# Tuning a nanobody against a flatworm enzyme

The target was deoxyguanosinetriphosphate triphosphohydrolase from Macrostomum lignano, possibly just one domain of it, and the binder was a 113-residue nanobody. Every structure and binding outcome here was computed, and none was measured.

Target sequence: MQDYNRLSKEALSSTRLELVLDLCNRVKPSDLFRSPNLEQQVILSLIQQLGRNLLERTKLKCDYLQESFDYLRPEESVVRETGKRVLQHLVKRIDELNCDPTDQFAYRTVRRVRMLATGFINEHLV

Starting nanobody: DVQLVESGGGLVQPGGSLRLSCAASESIIKSFLLAWYRQGPGEQRELVAVIISNGVSVYADSVKGRFTISRDNAKNMVYLLMSNLRPEDTAVYYCNRLFGGPWGQGTQVTVSS

Predicted complex (target, then binder):
Amino acid sequence: MQDYNRLSKEALSSTRLELVLDLCNRVKPSDLFRSPNLEQQVILSLIQQLGRNLLERTKLKCDYLQESFDYLRPEESVVRETGKRVLQHLVKRIDELNCDPTDQFAYRTVRRVRMLATGFINEHLV
Amino acid sequence: DVQLVESGGGLVQPGGSLRLSCAASESIIKSFLLAWYRQGPGEQRELVAVIISNGVSVYADSVKGRFTISRDNAKNMVYLLMSNLRPEDTAVYYCNRLFGGPWGQGTQVTVSS
């Protein structure tokens, strides 16, 4: 009975993104994602938040994004029902980026995230 | 079932302090990421503080240095200590998991001279 649509709207707040990034800057991805009580909806919400403005704080966001895909469980309904949309939206945002072609780090980093997200969709969510 | 009961709100003068409490179900309290939100009149609910299980906390700029989030997993409680309150802190305050729902009734904090 969760209102996932309302949660998604709240997740788009710029204040929320800044708090999420501050948290990510203080906690290693492995420490966050290995938590036994971390819910799949929280992982999906983090992916939505961290996928915003990927050319700002790119390494931090992409380190977290890359790790997060390993912890999605496609047998859970929220991942099958919501996760496909979340990951497809992330791929679309990456495709719409205007990467400076001379900034090879940002270009390679976001394209690796794109590859992993697409792979997850194709392997688990078709 | 998920239950959230916020309490401790009230009317306070500017510069005052309040301690909000949240009694939460075991499933919420065991969440890695717990948070306080607030919603002012006619505004969207906004995130004000987050705490993880190891005690690391982060705060919205508007409340940094004045608010402290804490958790007591043994008592199934989350707290928000608010100091140096200002009229713009007037809101209904809610606790939850980060990105969670459903929501409790909240607790009203009113700061006015």

Residues are numbered sequentially along each chain, not by an antibody scheme.

The starting design sat against a mostly helical surface. Its CDR1 met a target loop around Ser35 and Asn37, while CDR2 lay along the helix carrying Leu19, Asp22, Leu23 and Arg26. In CDR3, Phe99 reached between two target helices, and Arg97 formed a salt bridge with the target's Glu39.

## Trial 1: Ser57 and Val58

With threonine in place of Ser57 and alanine in place of Val58, both in CDR2, the design ranked far lower than the start. Ser57 had made a backbone hydrogen bond to the target's Arg26, and Val58 had rested against Leu19, Asp22, Leu23 and Arg26. The variant could not be placed reliably. Alanine offers less nonpolar surface, but either substitution could have been responsible.

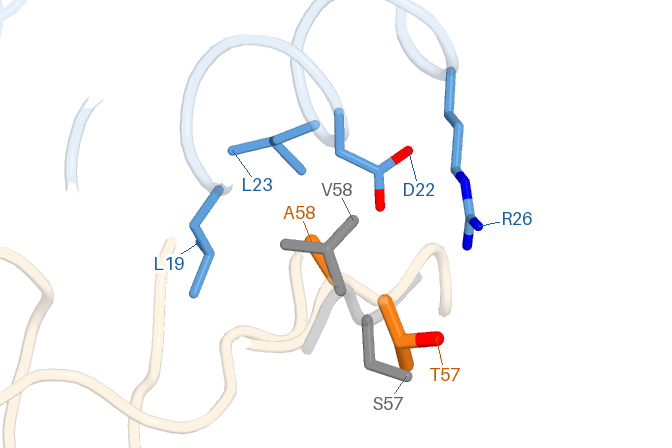
Threonine at 57 and alanine at 58 near Leu19, Asp22, Leu23 and Arg26, with old side chains gray, new ones orange and target residues blue. Here and below, any dashes link polar atoms that lie close in one sampled model; the text follows the consensus of the predictions, so the two can differ.

## Trial 2: Phe99

Threonine in place of Phe99 made predicted affinity fall sharply. The ring had nestled among the target's Arg16, Val20, Val42, Ser45, Leu46 and Gln49. A small, polar side chain probably left that space underfilled, and no convincing complex emerged.

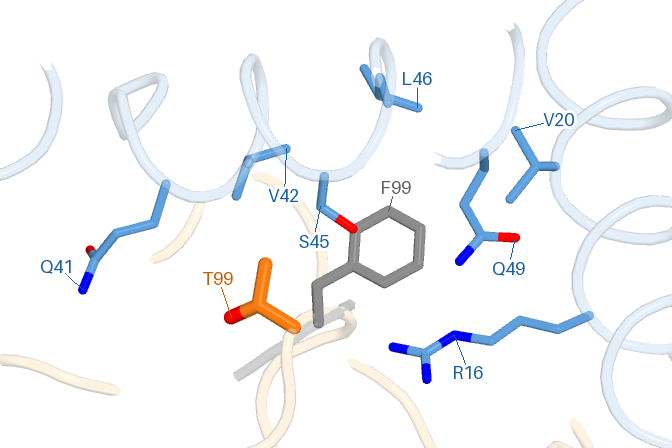
Threonine at 99, with the target's Arg16, Val20, Val42 and Leu46.

## Trial 3: Leu33 and Leu98

Valine in place of Leu33 in CDR1, with histidine in place of Leu98 in CDR3, gave a much poorer predicted binder. Both leucines had only grazed the target's Val42, and Leu33 also brushed Leu23 and Leu38. Such light contacts do not explain why the binding arrangement became uncertain.

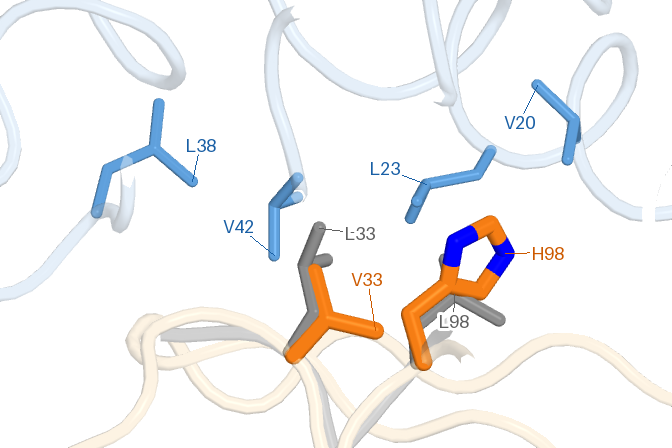
Valine at 33 and histidine at 98, laid onto the earlier pose near the target's Leu23, Leu38 and Val42.

## Trial 4: Lys30

Tryptophan in place of Lys30 was expected to hurt binding badly. This CDR1 residue had made a backbone hydrogen bond to the target's Asn37. Tryptophan has the same backbone atoms, so perhaps its bulk disturbed the loop, leaving no dependable fit.

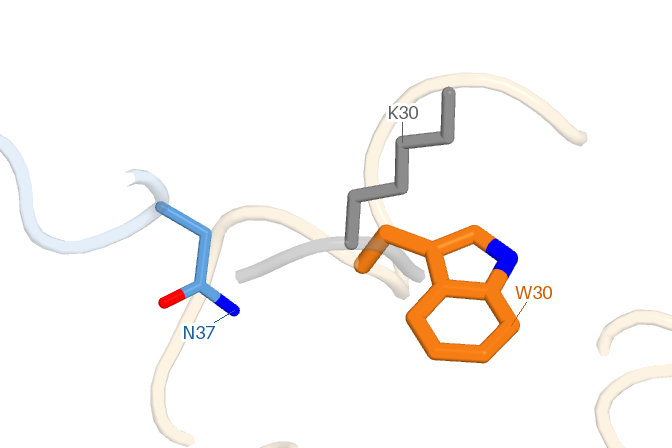
Tryptophan at 30, with the target's Asn37.

## Trial 5: Ile52 and Gly100

The design ranked far lower with tryptophan in place of Ile52 in CDR2 and threonine in place of Gly100 in CDR3. Ile52 had leaned on the target's Leu23 and Val27, while Gly100 had no consistent partner. Crowding by tryptophan could explain the failure to settle on the target, though it was not tested alone.

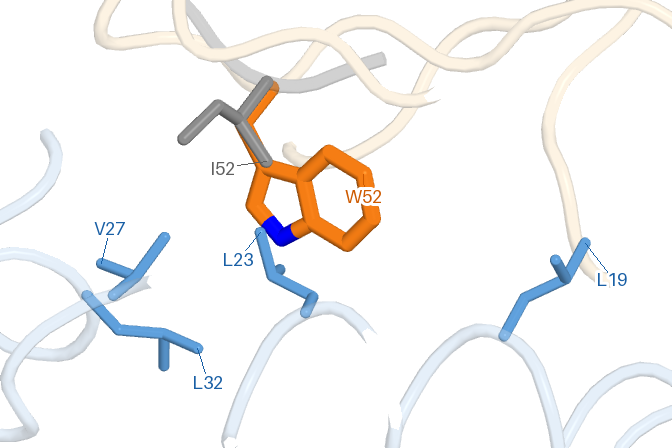
Tryptophan at 52, with the target's Leu19, Leu23, Val27 and Leu32.

## Trial 6: Phe99

Asparagine in place of Phe99 was predicted to diminish binding greatly, and the complex became ill-defined. A short, polar amide was probably a poor match for the target's greasy Val20, Val42 and Leu46.

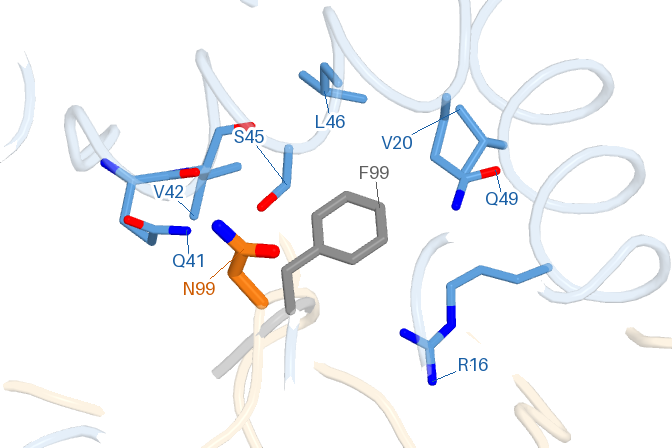
Asparagine at 99, laid onto the earlier pose near the target's Val20, Val42 and Leu46.

## Trial 7: Phe99

With tyrosine in place of Phe99, predicted affinity again fell steeply. Tyrosine kept the ring and added only a hydroxyl, yet no trustworthy arrangement appeared. The space between the target's helices may have lacked room, or a hydrogen-bond partner, for that group.

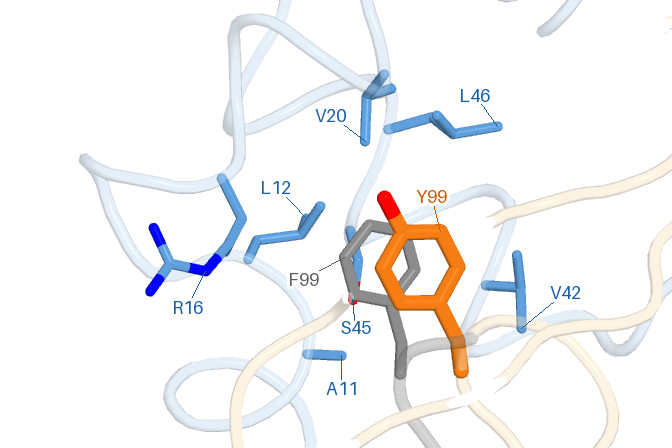
Tyrosine at 99, with the target's Arg16, Val20, Ser45 and Leu46.

## Trial 8: Val50 and Pro102

Tyrosine in place of Val50 in CDR2, plus histidine in place of Pro102 in CDR3, ranked far below the start, which remained the running best. Val50 had just brushed the target's Leu23, and Pro102 had no lasting contact. The variant's position was unresolved, possibly through crowding at 50 or a loosened CDR3.

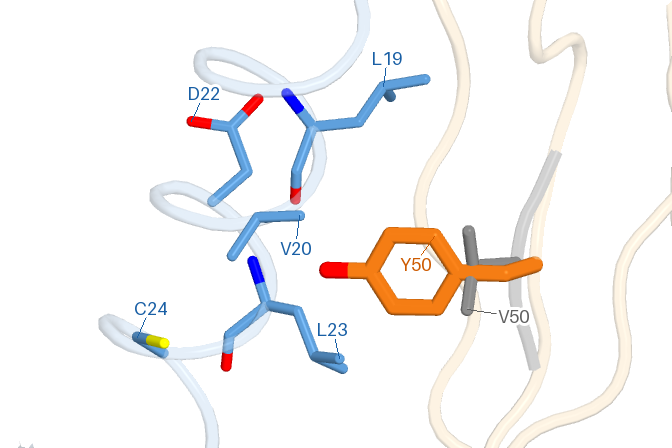
Tyrosine at 50, laid onto the earlier pose near the target's Leu19, Asp22 and Leu23.

## Trial 9: Ile29 and Gly100

Phenylalanine in place of Ile29 in CDR1, with leucine in place of Gly100 in CDR3, ranked higher and became the running best. Position 29 stayed clear of the target, but Leu100 lay against Glu39, Gln41 and Val42, where glycine had held nothing. The binder's Ser31 gained a hydrogen bond to Glu39, while Arg97 lost its salt bridge to it. Leucine's added nonpolar surface was a plausible cause, though the two substitutions were never separated.

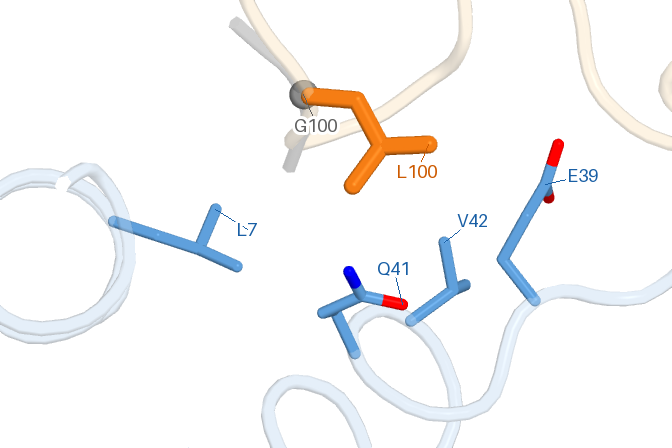
Leucine at 100, with the target's Glu39, Gln41 and Val42.

## Trial 10: Phe99

Serine in place of Phe99 made a far poorer predicted binder than the running best. The ring had still been bedded against the target's Arg16, Val20, Val42, Ser45 and Leu46. Serine presumably could not cover that surface, and no credible complex formed.

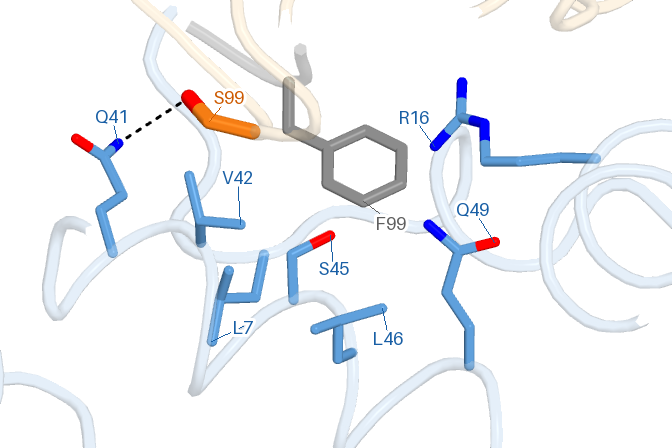
Serine at 99, with the target's Arg16, Val42, Ser45 and Leu46.

## Trial 11: Phe32

Tyrosine in place of Phe32 left predicted affinity about level, and was not kept. Both rings rested on the target's Leu32 and Ser35, although tyrosine gave up a contact with Leu38. This CDR1 position apparently tolerated a hydroxyl without profiting from it.

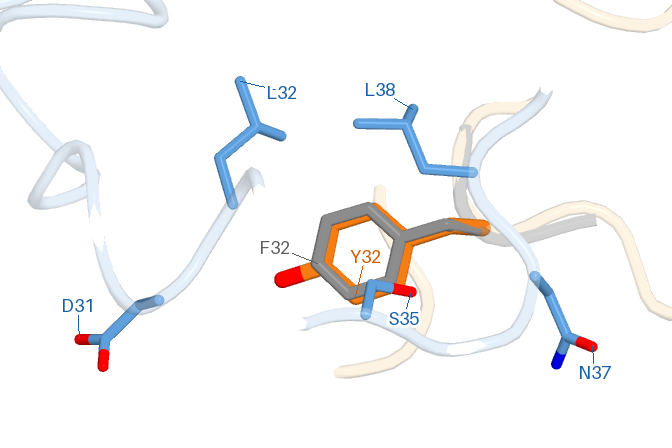
Tyrosine at 32, with the target's Leu32, Ser35 and Leu38.

## Trial 12: Ile52

Threonine in place of Ile52 was predicted to boost binding, and joined the running best. By now Ile52 only skimmed the target's Leu23 and Val27, and threonine did the same. The gains came elsewhere: the binder's Leu33 settled onto Leu23, Val56 met Val27, and Arg97 recovered its salt bridge with Glu39. The smaller side chain may have let its neighbours sit closer.

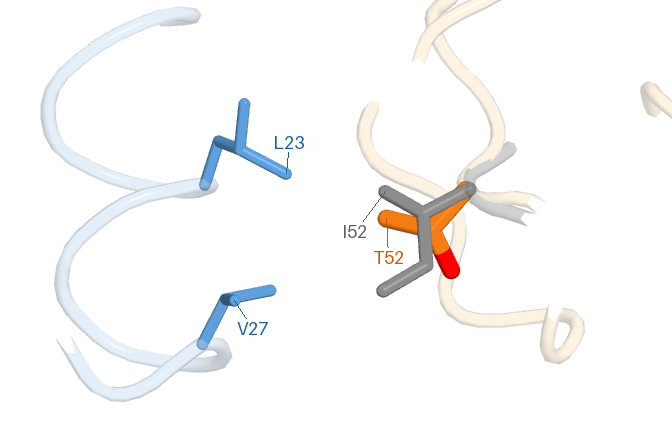
Threonine at 52, with the target's Leu23 and Val27.

## Trial 13: Phe99

Predicted affinity dropped heavily with alanine in place of Phe99. The ring's contacts with the target's Arg16, Ser45 and Leu46 gave way to an uncertain placement. Since alanine is nonpolar too, size and shape seemed to matter as well as greasiness.

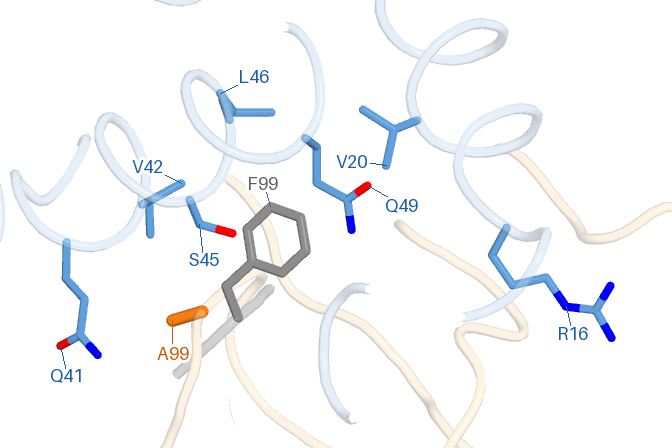
Alanine at 99, with the target's Arg16, Ser45 and Leu46.

## Trial 14: Tyr59 and Phe99

Isoleucine in place of Tyr59 in CDR2, with threonine in place of Phe99, ranked far lower. Tyr59 had only glanced off the target's Leu19 and Asp22. Threonine at 99 had already unsettled the complex by itself in trial 2, so the missing ring was the likelier reason it happened again.

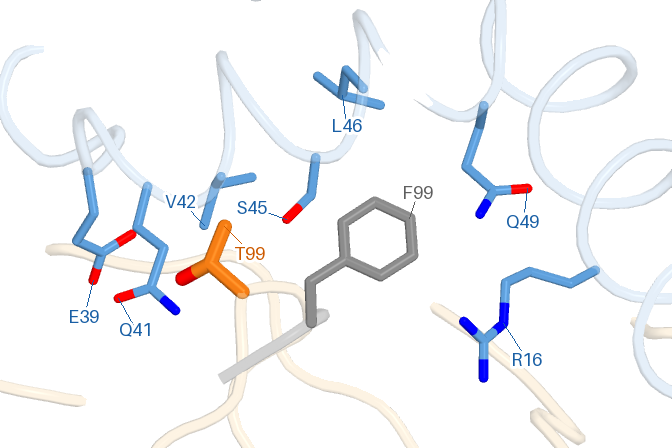
Threonine at 99, laid onto the earlier pose near the target's Arg16, Ser45 and Leu46.

## Trial 15: Phe32

Proline in place of Phe32 gave a better predicted binder and was carried forward. Phenylalanine had touched the target's Leu32 and Ser35, whereas proline tucked against Ser35, Asn37 and Leu38. The binder's Lys30 also came to rest on Asn37. Proline's compact, rigid ring may have shaped CDR1 to suit this target loop.

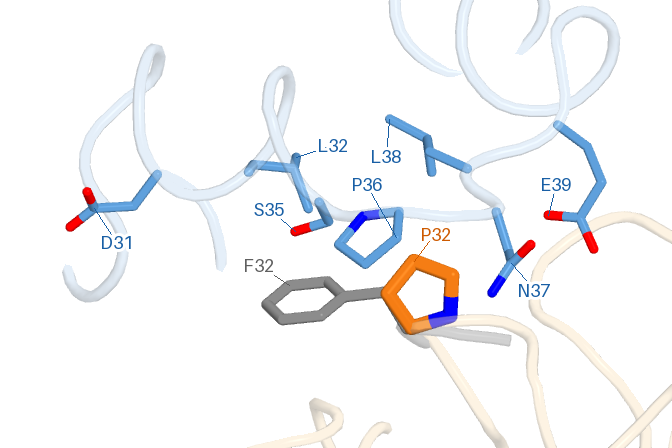
Proline at 32, with the target's Leu32, Ser35, Asn37 and Leu38.

## Trial 16: Val58

Tyrosine in place of Val58 was expected to hurt binding severely. Valine had fitted against the target's Leu19, Asp22 and Leu23, but the variant found no reliable seat. Together with trial 1, this suggested a spot sized for valine, although alanine was never tried alone.

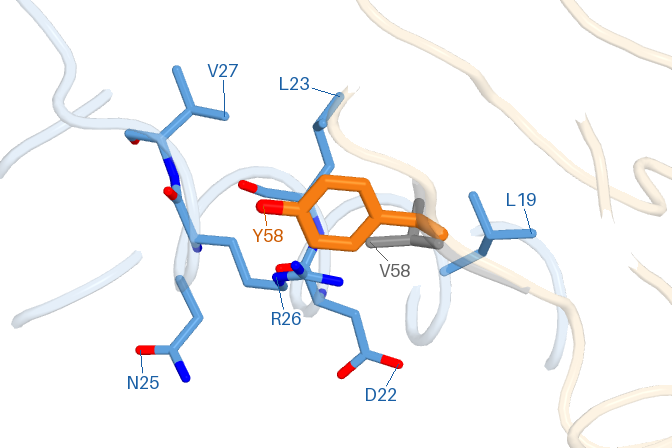
Tyrosine at 58, laid onto the earlier pose near the target's Leu19, Asp22, Leu23 and Arg26.

## Trial 17: Ser31

With arginine in place of Ser31 in CDR1, the design ranked far lower. Serine had hydrogen-bonded to the target's Glu39, but arginine, despite its complementary charge, found no stable partner. The nanobody shifted, parting its Glu46 from the target's Leu12 and its Phe99 from Arg16. Arginine was probably too long for serine's job.

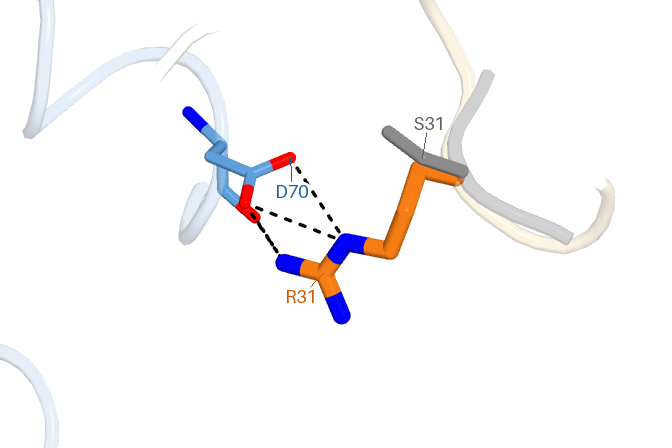
Arginine at 31, with the old binder laid onto the new pose and the target's Asp70 drawn.

## The final design

The overall best came from trial 15 and carried Phe29, Pro32, Thr52 and Leu100. It ranked far higher than the start, with a confidently predicted interface.

Final nanobody: DVQLVESGGGLVQPGGSLRLSCAASESIFKSPLLAWYRQGPGEQRELVAVITSNGVSVYADSVKGRFTISRDNAKNMVYLLMSNLRPEDTAVYYCNRLFLGPWGQGTQVTVSS

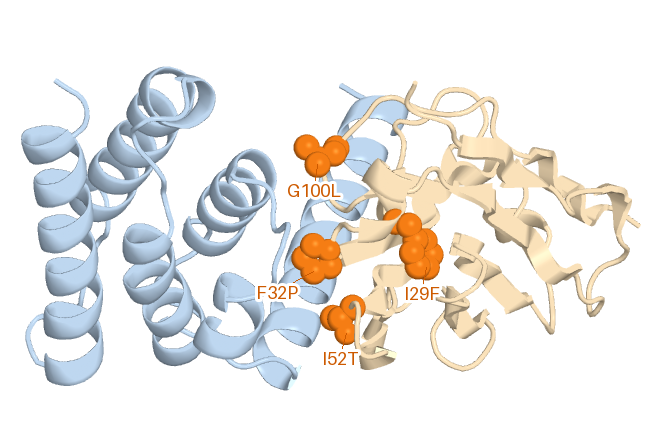
The whole final complex, with the target pale blue, the binder pale orange and side chains that differ from the start as orange spheres.

## What this target wants

The predictions favored phenylalanine at binder position 99, against the target's Arg16, Ser45 and Leu46. Next to it, the best design used leucine at 100 to cover Gln41 and Val42. Along the target's Leu19 to Val27 stretch, they favored modest side chains: valine at 58, threonine at 52, and supporting contacts from Leu33, Leu47, Val50 and Val56. Proline at 32 suited the target loop from Ser35 to Leu38.

Polar links completed the modelled interface. The binder's Ser31 and Arg97 held Glu39, Lys64 paired with Asp22, and Ser57 made its backbone hydrogen bond to Arg26.

The predictions argued against every replacement tried for Phe99, even tyrosine, and against tryptophan at 30, arginine at 31 and tyrosine at 58. Large aromatics at 50 and 52 also looked risky, though each was tested only alongside another substitution.